# Designing an antibody against a D-alanyl carrier protein

A serine sits at the tip of a helix, with hydrophobic side chains beside it and acidic ones farther out. It marks our site on the target, D-alanine--poly(phosphoribitol) ligase subunit 2 from Actinomycetes. The binder is an antibody Fv.

Target sequence: MSAAAVHDRVREFVLDSLLLGDADRMPADDDSLLESGVIDSTGILELIEFLEEAFGVHVADDETVPGNLDGINRVVAYVARKQS

Starting binder: VH: DVQLQESGPSLVKPSQTLSLTCSVTGDFGWFGDWSWIRKFPGNRLEYMGYVSDGGRTNYNPSLKSRISITRDTSKNQYYLDLNSVTTEDTATYYCANDLILYWGQGTLVTVSA VL: DIVLTQSPATLSVTPGNSVSLSCRASQSIGTKLHWYQQKSHESPRLLIKFASKSESGIPSRFSGSGSGTDFTLSINSVETEDFGMYFCQQFGSTPYTFGGGTKLEIK

Co-folded model of the target and the binder:
């Protein structure tokens, strides 16, 4: 799946599942999801489940780190690494 | 490869503040929500609250006036303070990370005169 | 607060038989429910996340099902190491809450 397609799906998940449609709260792609208040630990667990189901990747416990998951661009880059 | 270990007093007198430390070891960073959960005699579990990596807190409303959860990232530790304890606060206290869903070993705290 | 009602409170079983443990939520939580096992003097161990997703390293005899308000933990061919307490936990609404637990014991 292309990086642009992954990016679109990740943004859709953030908007629909984490923000419940509140587009005014949508973070910038480089913003921290945790610091911006968009997501908490429960939301990260939901994100992980989404990534595994949508992209067929496995998110290991030692991969659940801010560099991989705490931002839209970080998530997209992480998925790209897992899919190669 | 994350380990959580609770430490603090095993006996606290009524009206005092119960203070516990969770020491975190392992290569995981400071990611997620860091929580305290307690288990009362009779096996009832209560989620007490958390502090996030950004310092935001969420406390169980039943404890809101008495509870404080704080962290010291330089020491890889986070803390529970529970004010004005009574014998009803006797429980085993666990620290946990809500992202990796891993719990410490637990520490029994008895509140007794 | 969302109340989780676990039943039965105690379940006595002969090893080799299969059992089902129930957790019912006072309002819909979708699939936002975890199952934990806790043996004496141990910390809780995650078995099932999101109602049906087995945690890595958990024996395949454990499975979870359900959504909304009705959830089941199934243990096929119970082994002696499985005896202990089982708790459900919801994370659909703060404050997060736990069920009262089911004690699984040898018959």
């Amino acid at each position: 799946m292309s990086a642009a397609a992954v990016h679109d799906r990740v943004r859709e998940f953030v908007l629909d599942s984490l923000l419940l449609g509140d587009a005014d709260r949508m973070p910038a792609d480089d913003d921290s999801l945790l610091e911006s208040g968009v997501i908490d630990s429960t939301g990260i667990l939901e994100l992980i489940e989404f990534l595994e189901e949508a992209f067929g990747v496995h998110v290991a416990d030692d991969e659940t780190v801010p560099g991989n998951l705490d931002g839209i661009n970080r998530v997209v880059a992480y998925v790209a690494r897992k899919q190669s | 490869d994350v380990q959580l270990q609770e430490s603090g007093p095993s006996l606290v007198k009524p009206s005092q503040t119960l203070s516990l430390t969770c020491s975190v070891t392992g290569d995981f960073g400071w990611f997620g929500d860091w929580s305290w959960i307690r288990k009362f005699p009779g096996n009832r579990l209560e989620y007490m609250g958390y502090v996030s990596d950004g310092g935001r807190t969420n406390y169980n409303p039943s404890l809101k006036s008495r509870i404080s959860i704080t962290r010291d990232t330089s020491k890889n530790q986070y803390y529970l303070d529970l004010n004005s304890v009574t014998t009803e606060d006797t429980a085993t206290y666990y620290c946990a990370n809500d992202l990796i869903l891993y719990w410490g070993q637990g520490t029994l705290v008895t509140v007794s005169a | 607060d969302i109340v989780l009602t676990q039943s039965p409170a105690t379940l006595s079983v002969t090893p080799g038989n299969s059992v089902s443990l129930s957790c019912r939520a006072s309002q819909s939580i979708g699939t936002k429910l975890h199952w934990y096992q806790q043996k004496s003097h141990e910390s809780p161990r995650l078995l099932i996340k999101f109602a049906s997703k087995s945690e890595s390293g958990i024996p395949s005899r454990f499975s979870g099902s359900g959504s909304g308000t009705d959830f089941t933990l199934s243990i096929n061919s119970v082994e002696t190491e499985d005896f202990g307490m089982y708790f459900c936990q919801q994370f659909g609404s703060t404050p997060y809450t736990f069920g009262g637990g089911t004690k699984l014991e040898i018959k």

All structures and outcomes here are computed predictions, not measurements. Binder residues are marked heavy or light and numbered sequentially along each chain, without an antibody numbering scheme.

At the start, that serine, target S41, hydrogen-bonds to heavy D33, while the light chain faces target T42, L45, E46, E49 and E53 along the helix. Each candidate is made from, and compared with, the best design so far, called the reference.

1. How does light S52K affect complex formation? The CDR-L2 serine has no steady contact with the target. Complex formation is predicted to be about the same, so the reference stays. The lysine finds no partner either, and probably lies too far from the target's acidic residues to matter.

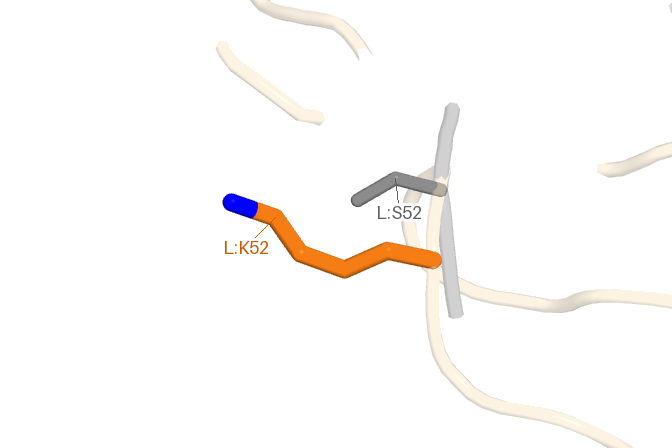
Light S52K, with no target residue near enough to draw; close-ups show the old side chain in gray, the new in orange and target residues in blue. Dashes in these pictures mark polar contacts in a single prediction; some don't hold up in repeat predictions, and the text doesn't count them.

2. Does heavy G32D/R56E with light F50K gain affinity? Heavy G32 grazes target L34 and S41, heavy R56 grazes L34 and G37, and light F50 rests against L45, E46 and E49. No, predicted affinity falls sharply, and the changes are dropped. The binder cannot be placed reliably. Adding carboxylates near an acidic target and removing a well-packed ring could both contribute.

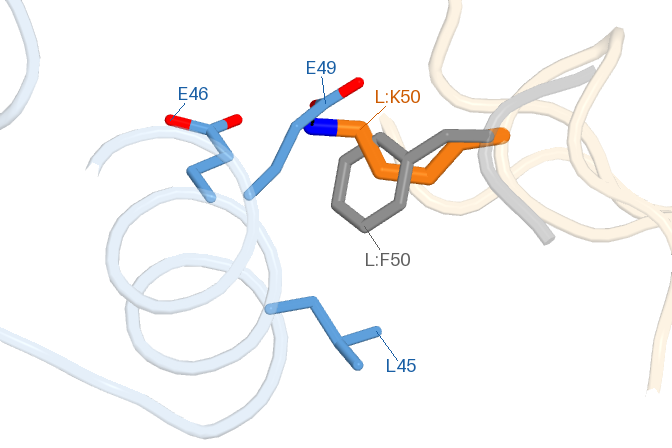
Light F50K beside target L45, E46 and E49.

3. Suppose heavy F31I and light K53R/F91Y are introduced: what happens to binding? Heavy F31 covers target L34, I44, T64, V65, P66 and D70. Light K53 touches target E49 and forms a salt bridge with E53, while light F91 meets T42. Binding would probably weaken, so the reference stands. With no dependable model of the complex, the loss cannot be traced to any one change.

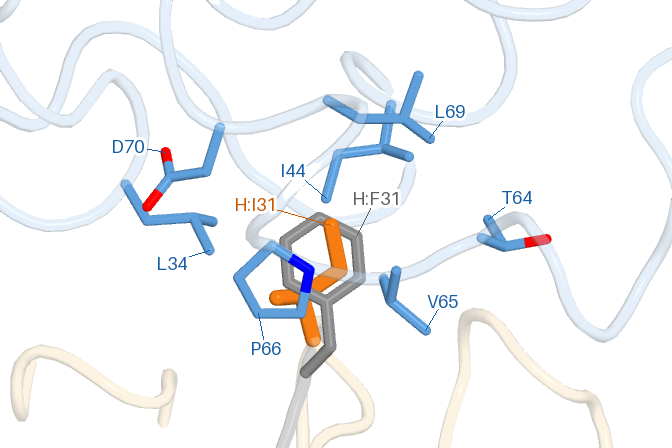
Heavy F31I among target L34, I44, T64, V65, P66, L69 and D70.

4. Would heavy D53N make the binder better? This CDR-H2 aspartate makes no lasting target contact. Probably not; it looks unchanged and is not kept. The asparagine only brushes target L34, which suggests that the charge at this peripheral position matters little.

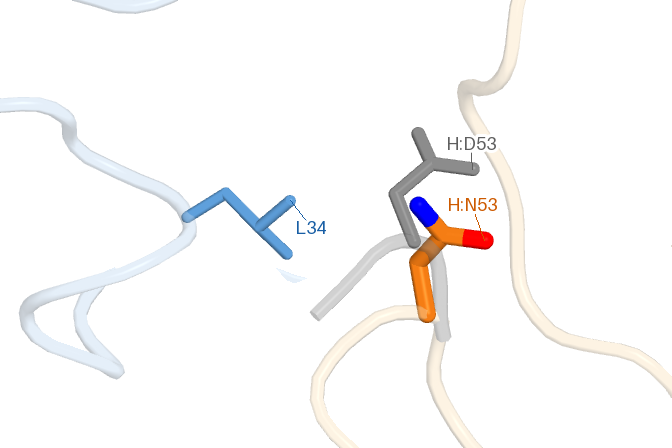
Heavy D53N near target L34.

5. What does heavy D98S do to complex formation? The CDR-H3 aspartate lightly touches target S41 and L45. Complex formation is predicted to be disfavored, and the aspartate stays. No convincing arrangement of the complex emerges. Such faint original contacts do not explain the loss, though an effect on loop shape is possible.

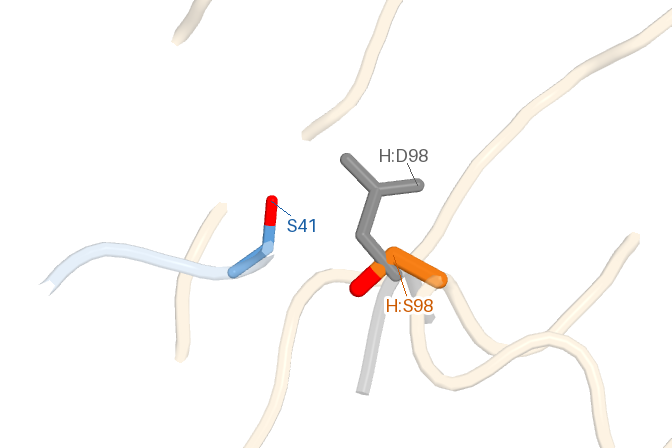
Heavy D98S near target S41.

6. Is heavy L99D/L101F with light F91I a gain-of-affinity combination? Heavy L99 lies against target I44 and L45, heavy L101 skims L45, and light F91 contacts T42. No, it greatly reduces predicted affinity and is discarded. The binder's placement is uncertain, but the aspartate is a plausible culprit, since taking a charge out of water to face hydrocarbon is costly. The other changes may share the blame.

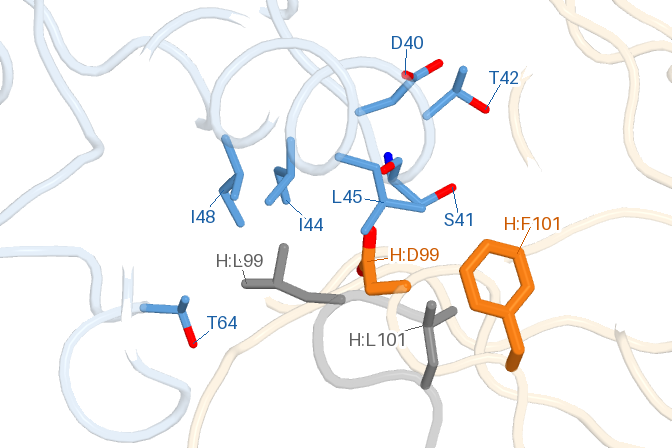
Heavy L99D/L101F with target residues including S41, I44, L45 and I48.

7. What would happen to binding with heavy G54Y/L99I and light K53R? Heavy G54 has no steady partner, heavy L99 sits on target I44 and L45, and light K53 meets E49 and E53. Binding would likely improve, and this becomes the reference. Heavy Y54 now lies across target L34 and E35 and hydrogen-bonds to D70. Heavy I99 presses on target S41 and I44, and light R53 forms salt bridges with both E49 and E53. Heavy I100 and Y102 also reach target T64 and D61, respectively. Added packing and wider charge pairing may both help, though their shares cannot be separated.

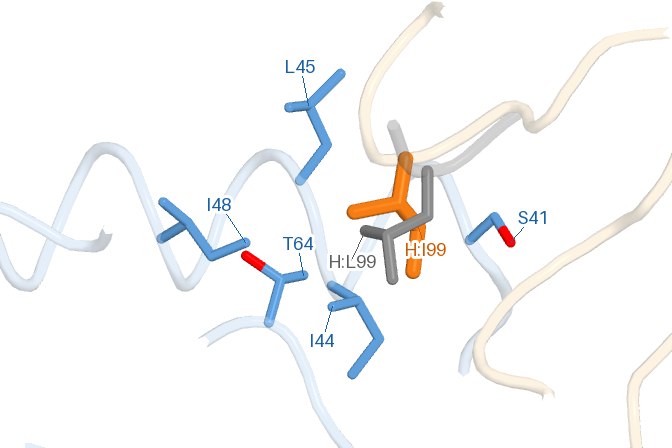
Heavy L99I among target S41, I44, L45, I48 and T64.

8. Would heavy Y102L improve the binder? The tyrosine leans on target D61 and hydrogen-bonds to it. Probably not; it looks about the same, and the tyrosine stays. The leucine loses touch with the target, while heavy I99 picks up target T64. Either that compensates, or the tyrosine's contact is worth little.

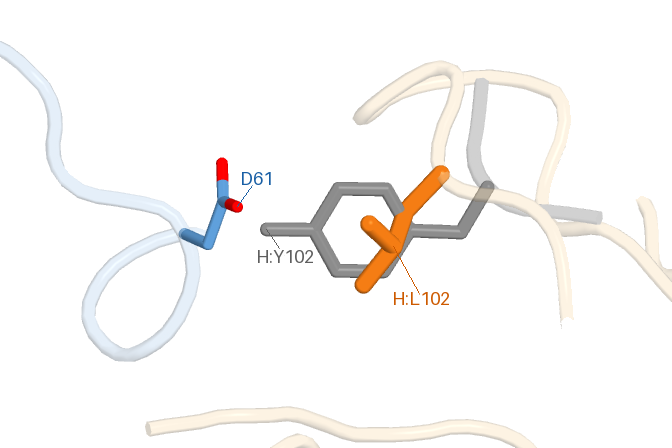
Heavy Y102L beside target D61.

9. How does complex formation respond to heavy D98L? The aspartate still only grazes target S41 and L45. Complex formation is predicted to be less favorable, so the change is dropped. The leucine hardly reaches target L45, but contacts shift elsewhere. Heavy Y102 loses its hydrogen bond to target D61, and light F50 and R53 lose packing against E46 and E49, respectively. Gains, including a salt bridge from light R53 to target E52, apparently fail to compensate. This position may influence how the whole binder sits.

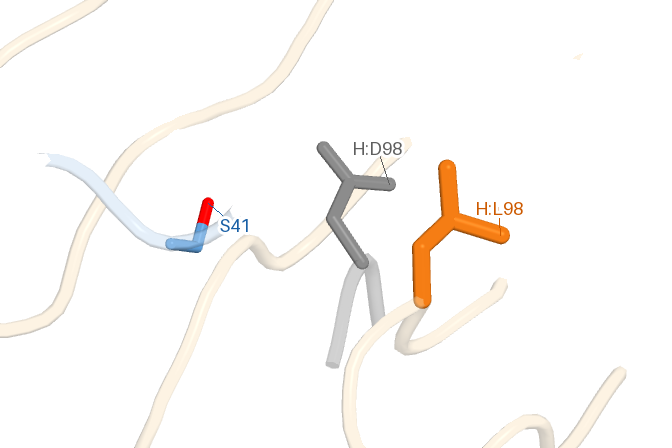
Heavy D98L near target S41.

10. Is heavy W30V a gain-of-affinity change? The CDR-H1 tryptophan has no consistent target contact. Yes, predicted affinity improves, giving a new reference. The valine merely brushes target T64 and V65, but heavy F28 now settles against target D61 and D62, and heavy R56 against S36, while heavy F31 leaves I44. Removing bulk may let the neighboring residues fit better.

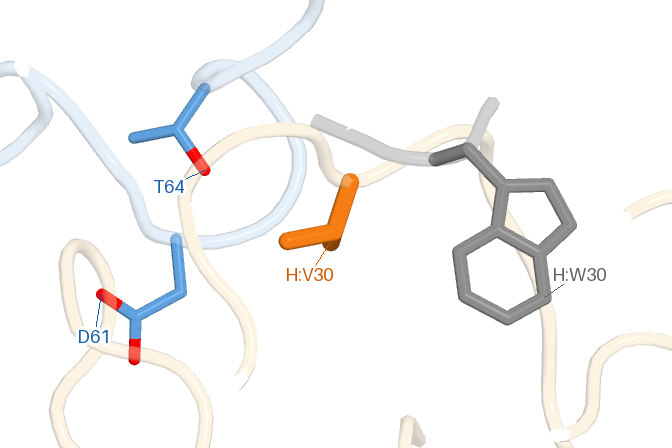
Heavy W30V near target D61 and T64, with the old binder laid onto the new pose.

11. Suppose heavy V30W/Y54G/D98I is introduced: how does binding fare? Heavy V30 skims target T64 and V65, and heavy D98 skims S41 and L45. Heavy Y54 covers target L34 and E35 and hydrogen-bonds to S32 and D70. Binding would probably weaken greatly, so the reference holds. The isoleucine meets target S41, but the tryptophan makes only glancing contact and the glycine nothing steady. Hydrogen bonds from the heavy D33 backbone to target S41 and from heavy R56 to target S36 also disappear. Undoing the helpful valine and losing the tyrosine probably both cost something.

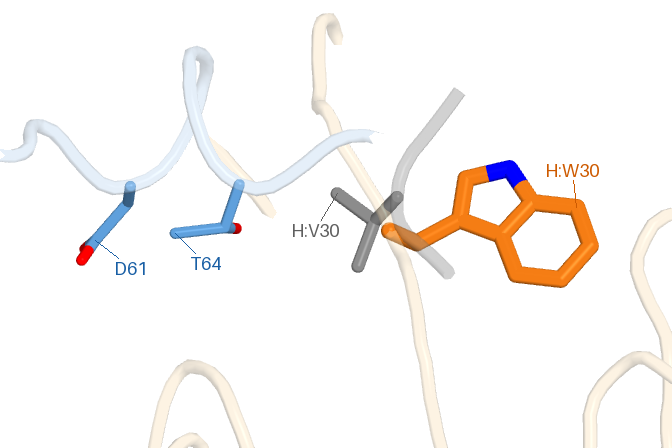
Heavy V30W near target D61 and T64.

12. Would heavy F31L/D33A/D98F with light S52K make a better binder? Heavy F31 spans target L34, T64 to P66, L69 and D70. Heavy D33 hydrogen-bonds to target S41, heavy D98 grazes S41 and L45, and light S52 has no partner. Probably, yes, and all four changes are kept. Heavy L31 fits against target I44 and T64 to P66, with a backbone-to-backbone hydrogen bond to T64. Heavy A33 and F98 touch the target faintly, and light K52 stays clear. Heavy Y50 gains packing against target S41, light F91 against L45 and light Y96 against T42, though heavy F28 lets go of D61 and D62. Shedding negative charge near an acidic target may outweigh the lost hydrogen bonds. Since the earlier neutral replacements at heavy 98 fare poorly, the phenylalanine may depend on its companions or simply be carried by them.

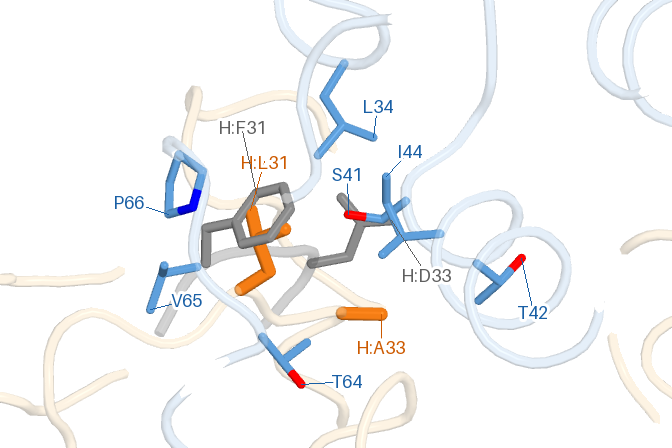
Heavy F31L/D33A with target L34, S41, T42, I44, T64, V65 and P66.

13. What is the effect of light G92K on complex formation? This CDR-L3 glycine has no stable target contact. Complex formation is predicted to be essentially unaffected, and the reference stays. The lysine is also unpaired, suggesting that positive charge alone adds little.

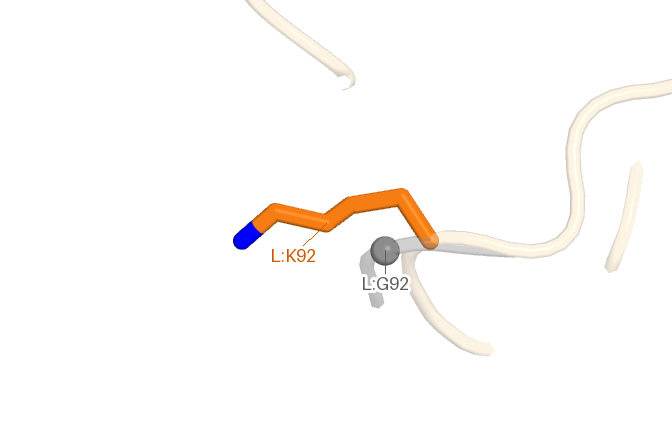
Light G92K, with no target residue near enough to draw.

14. Does light G92K/T94L/Y96L raise affinity? Of the old residues, only light Y96 engages the target, through packing and a hydrogen bond at T42. Yes, computed affinity improves, and the set enters the reference. Light L94 now rests on target T42, while light L96 just brushes it and light K92 grazes E46. Heavy Y50 gains a hydrogen bond to the backbone of target S41, heavy F98 packs against that serine, and heavy L31 reaches L69. Light K32 loses its salt bridge to target E46. Because the lysine alone does little, the leucines probably drive the gain, perhaps by reshaping the fit around the helix tip.

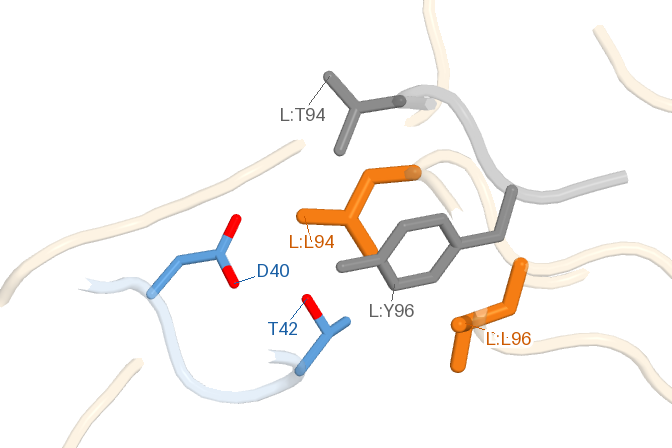
Light T94L/Y96L beside target D40 and T42.

15. If heavy Y54D is introduced, what happens to binding? The tyrosine lies over target L34 and E35 and hydrogen-bonds to D70. Binding would probably be far weaker, so the tyrosine remains. The modelled complex is too uncertain to show new contacts. Aspartate likely gives up the ring's packing while bringing a negative charge toward target E35 and D70.

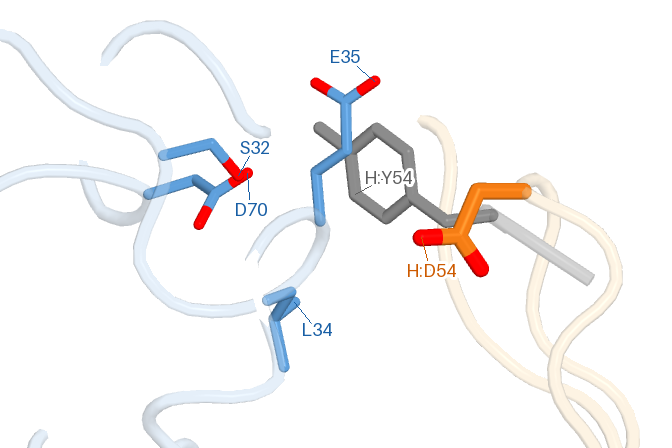
Heavy Y54D with target S32, L34, E35 and D70, the variant laid onto the earlier design's pose.

16. Would the binder be better with heavy S52N? The CDR-H2 serine only just reaches target S41. Probably, yes, and it becomes the reference. The asparagine touches target L34 and S41 lightly. Nearby, hydrogen bonds form from the heavy G32 backbone to target S41 and from heavy Y54 to target S32, and heavy R56 packs against S36. Heavy I99 and I100 release target S41 and T64, respectively. The benefit seems indirect, perhaps a better seating of CDR-H1 and CDR-H2.

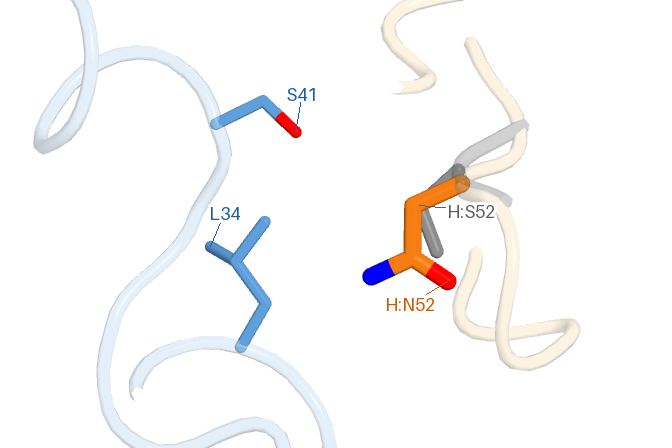
Heavy S52N near target L34 and S41.

17. How does heavy F28N affect complex formation? In this reference, the phenylalanine again lies against target D61 and D62. Complex formation is predicted to be about the same, and the change is not kept. The asparagine grazes target V65, heavy I99 and I100 regain S41 and T64, and heavy G32 loses its hydrogen bond. These exchanges may roughly cancel.

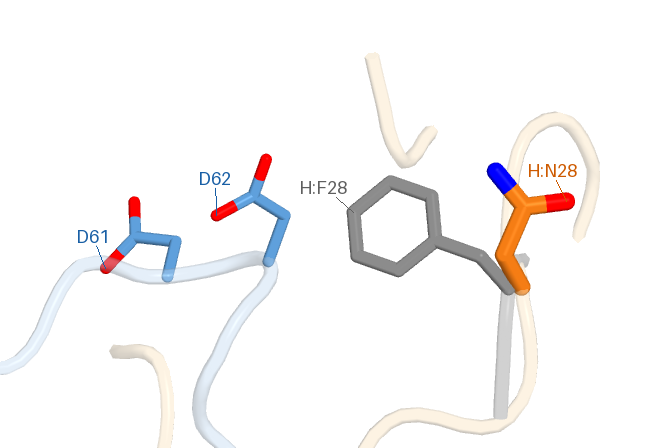
Heavy F28N beside target D61 and D62.

The best design is candidate 16, predicted to be far better than the start, with a confidently modelled interface. It carries heavy W30V/F31L/D33A/S52N/G54Y/D98F/L99I and light S52K/K53R/G92K/T94L/Y96L.

Final binder: VH: DVQLQESGPSLVKPSQTLSLTCSVTGDFGVLGAWSWIRKFPGNRLEYMGYVNDYGRTNYNPSLKSRISITRDTSKNQYYLDLNSVTTEDTATYYCANFIILYWGQGTLVTVSA VL: DIVLTQSPATLSVTPGNSVSLSCRASQSIGTKLHWYQQKSHESPRLLIKFAKRSESGIPSRFSGSGSGTDFTLSINSVETEDFGMYFCQQFKSLPLTFGGGTKLEIK

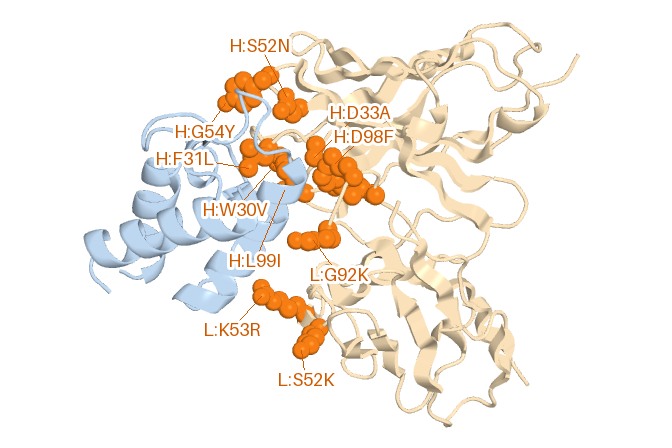
The whole final complex, with the target in pale blue, the binder in pale orange and side chains that differ from the start as orange spheres.

So what does this target want? At the center, the predictions favor aromatic and aliphatic side chains: heavy Y50 and F98 around target S41, light L94 on T42, heavy I99 on I44, and light F50 and F91 on L45. Target S41 still gets hydrogen bonds, from uncharged partners in heavy Y50 and the heavy G32 backbone.

To one side, they favor a leucine at heavy 31 against target T64 to P66 and L69, and a tyrosine at heavy 54 that both covers target L34 and hydrogen-bonds to S32 and D70. Heavy R56 holds the neighboring target backbone at E35 and S36. Along the acidic helix, they favor basic residues within reach of a partner, with light K32 pairing with target E49 and light R53 with E52 and E53. Many of these residues arrive in groups or are never changed alone. The clearest individual gains, valine at heavy 30 and asparagine at heavy 52, seem to act through their neighbors.

The predictions argue against aspartate at heavy 54 and, less directly, against new acids at heavy 32, 56 and 99 or losing the ring at light 50. Heavy 98 needs care, since both replacements made alone there fare worse. Lysines added beyond reach of the target are predicted to bring little.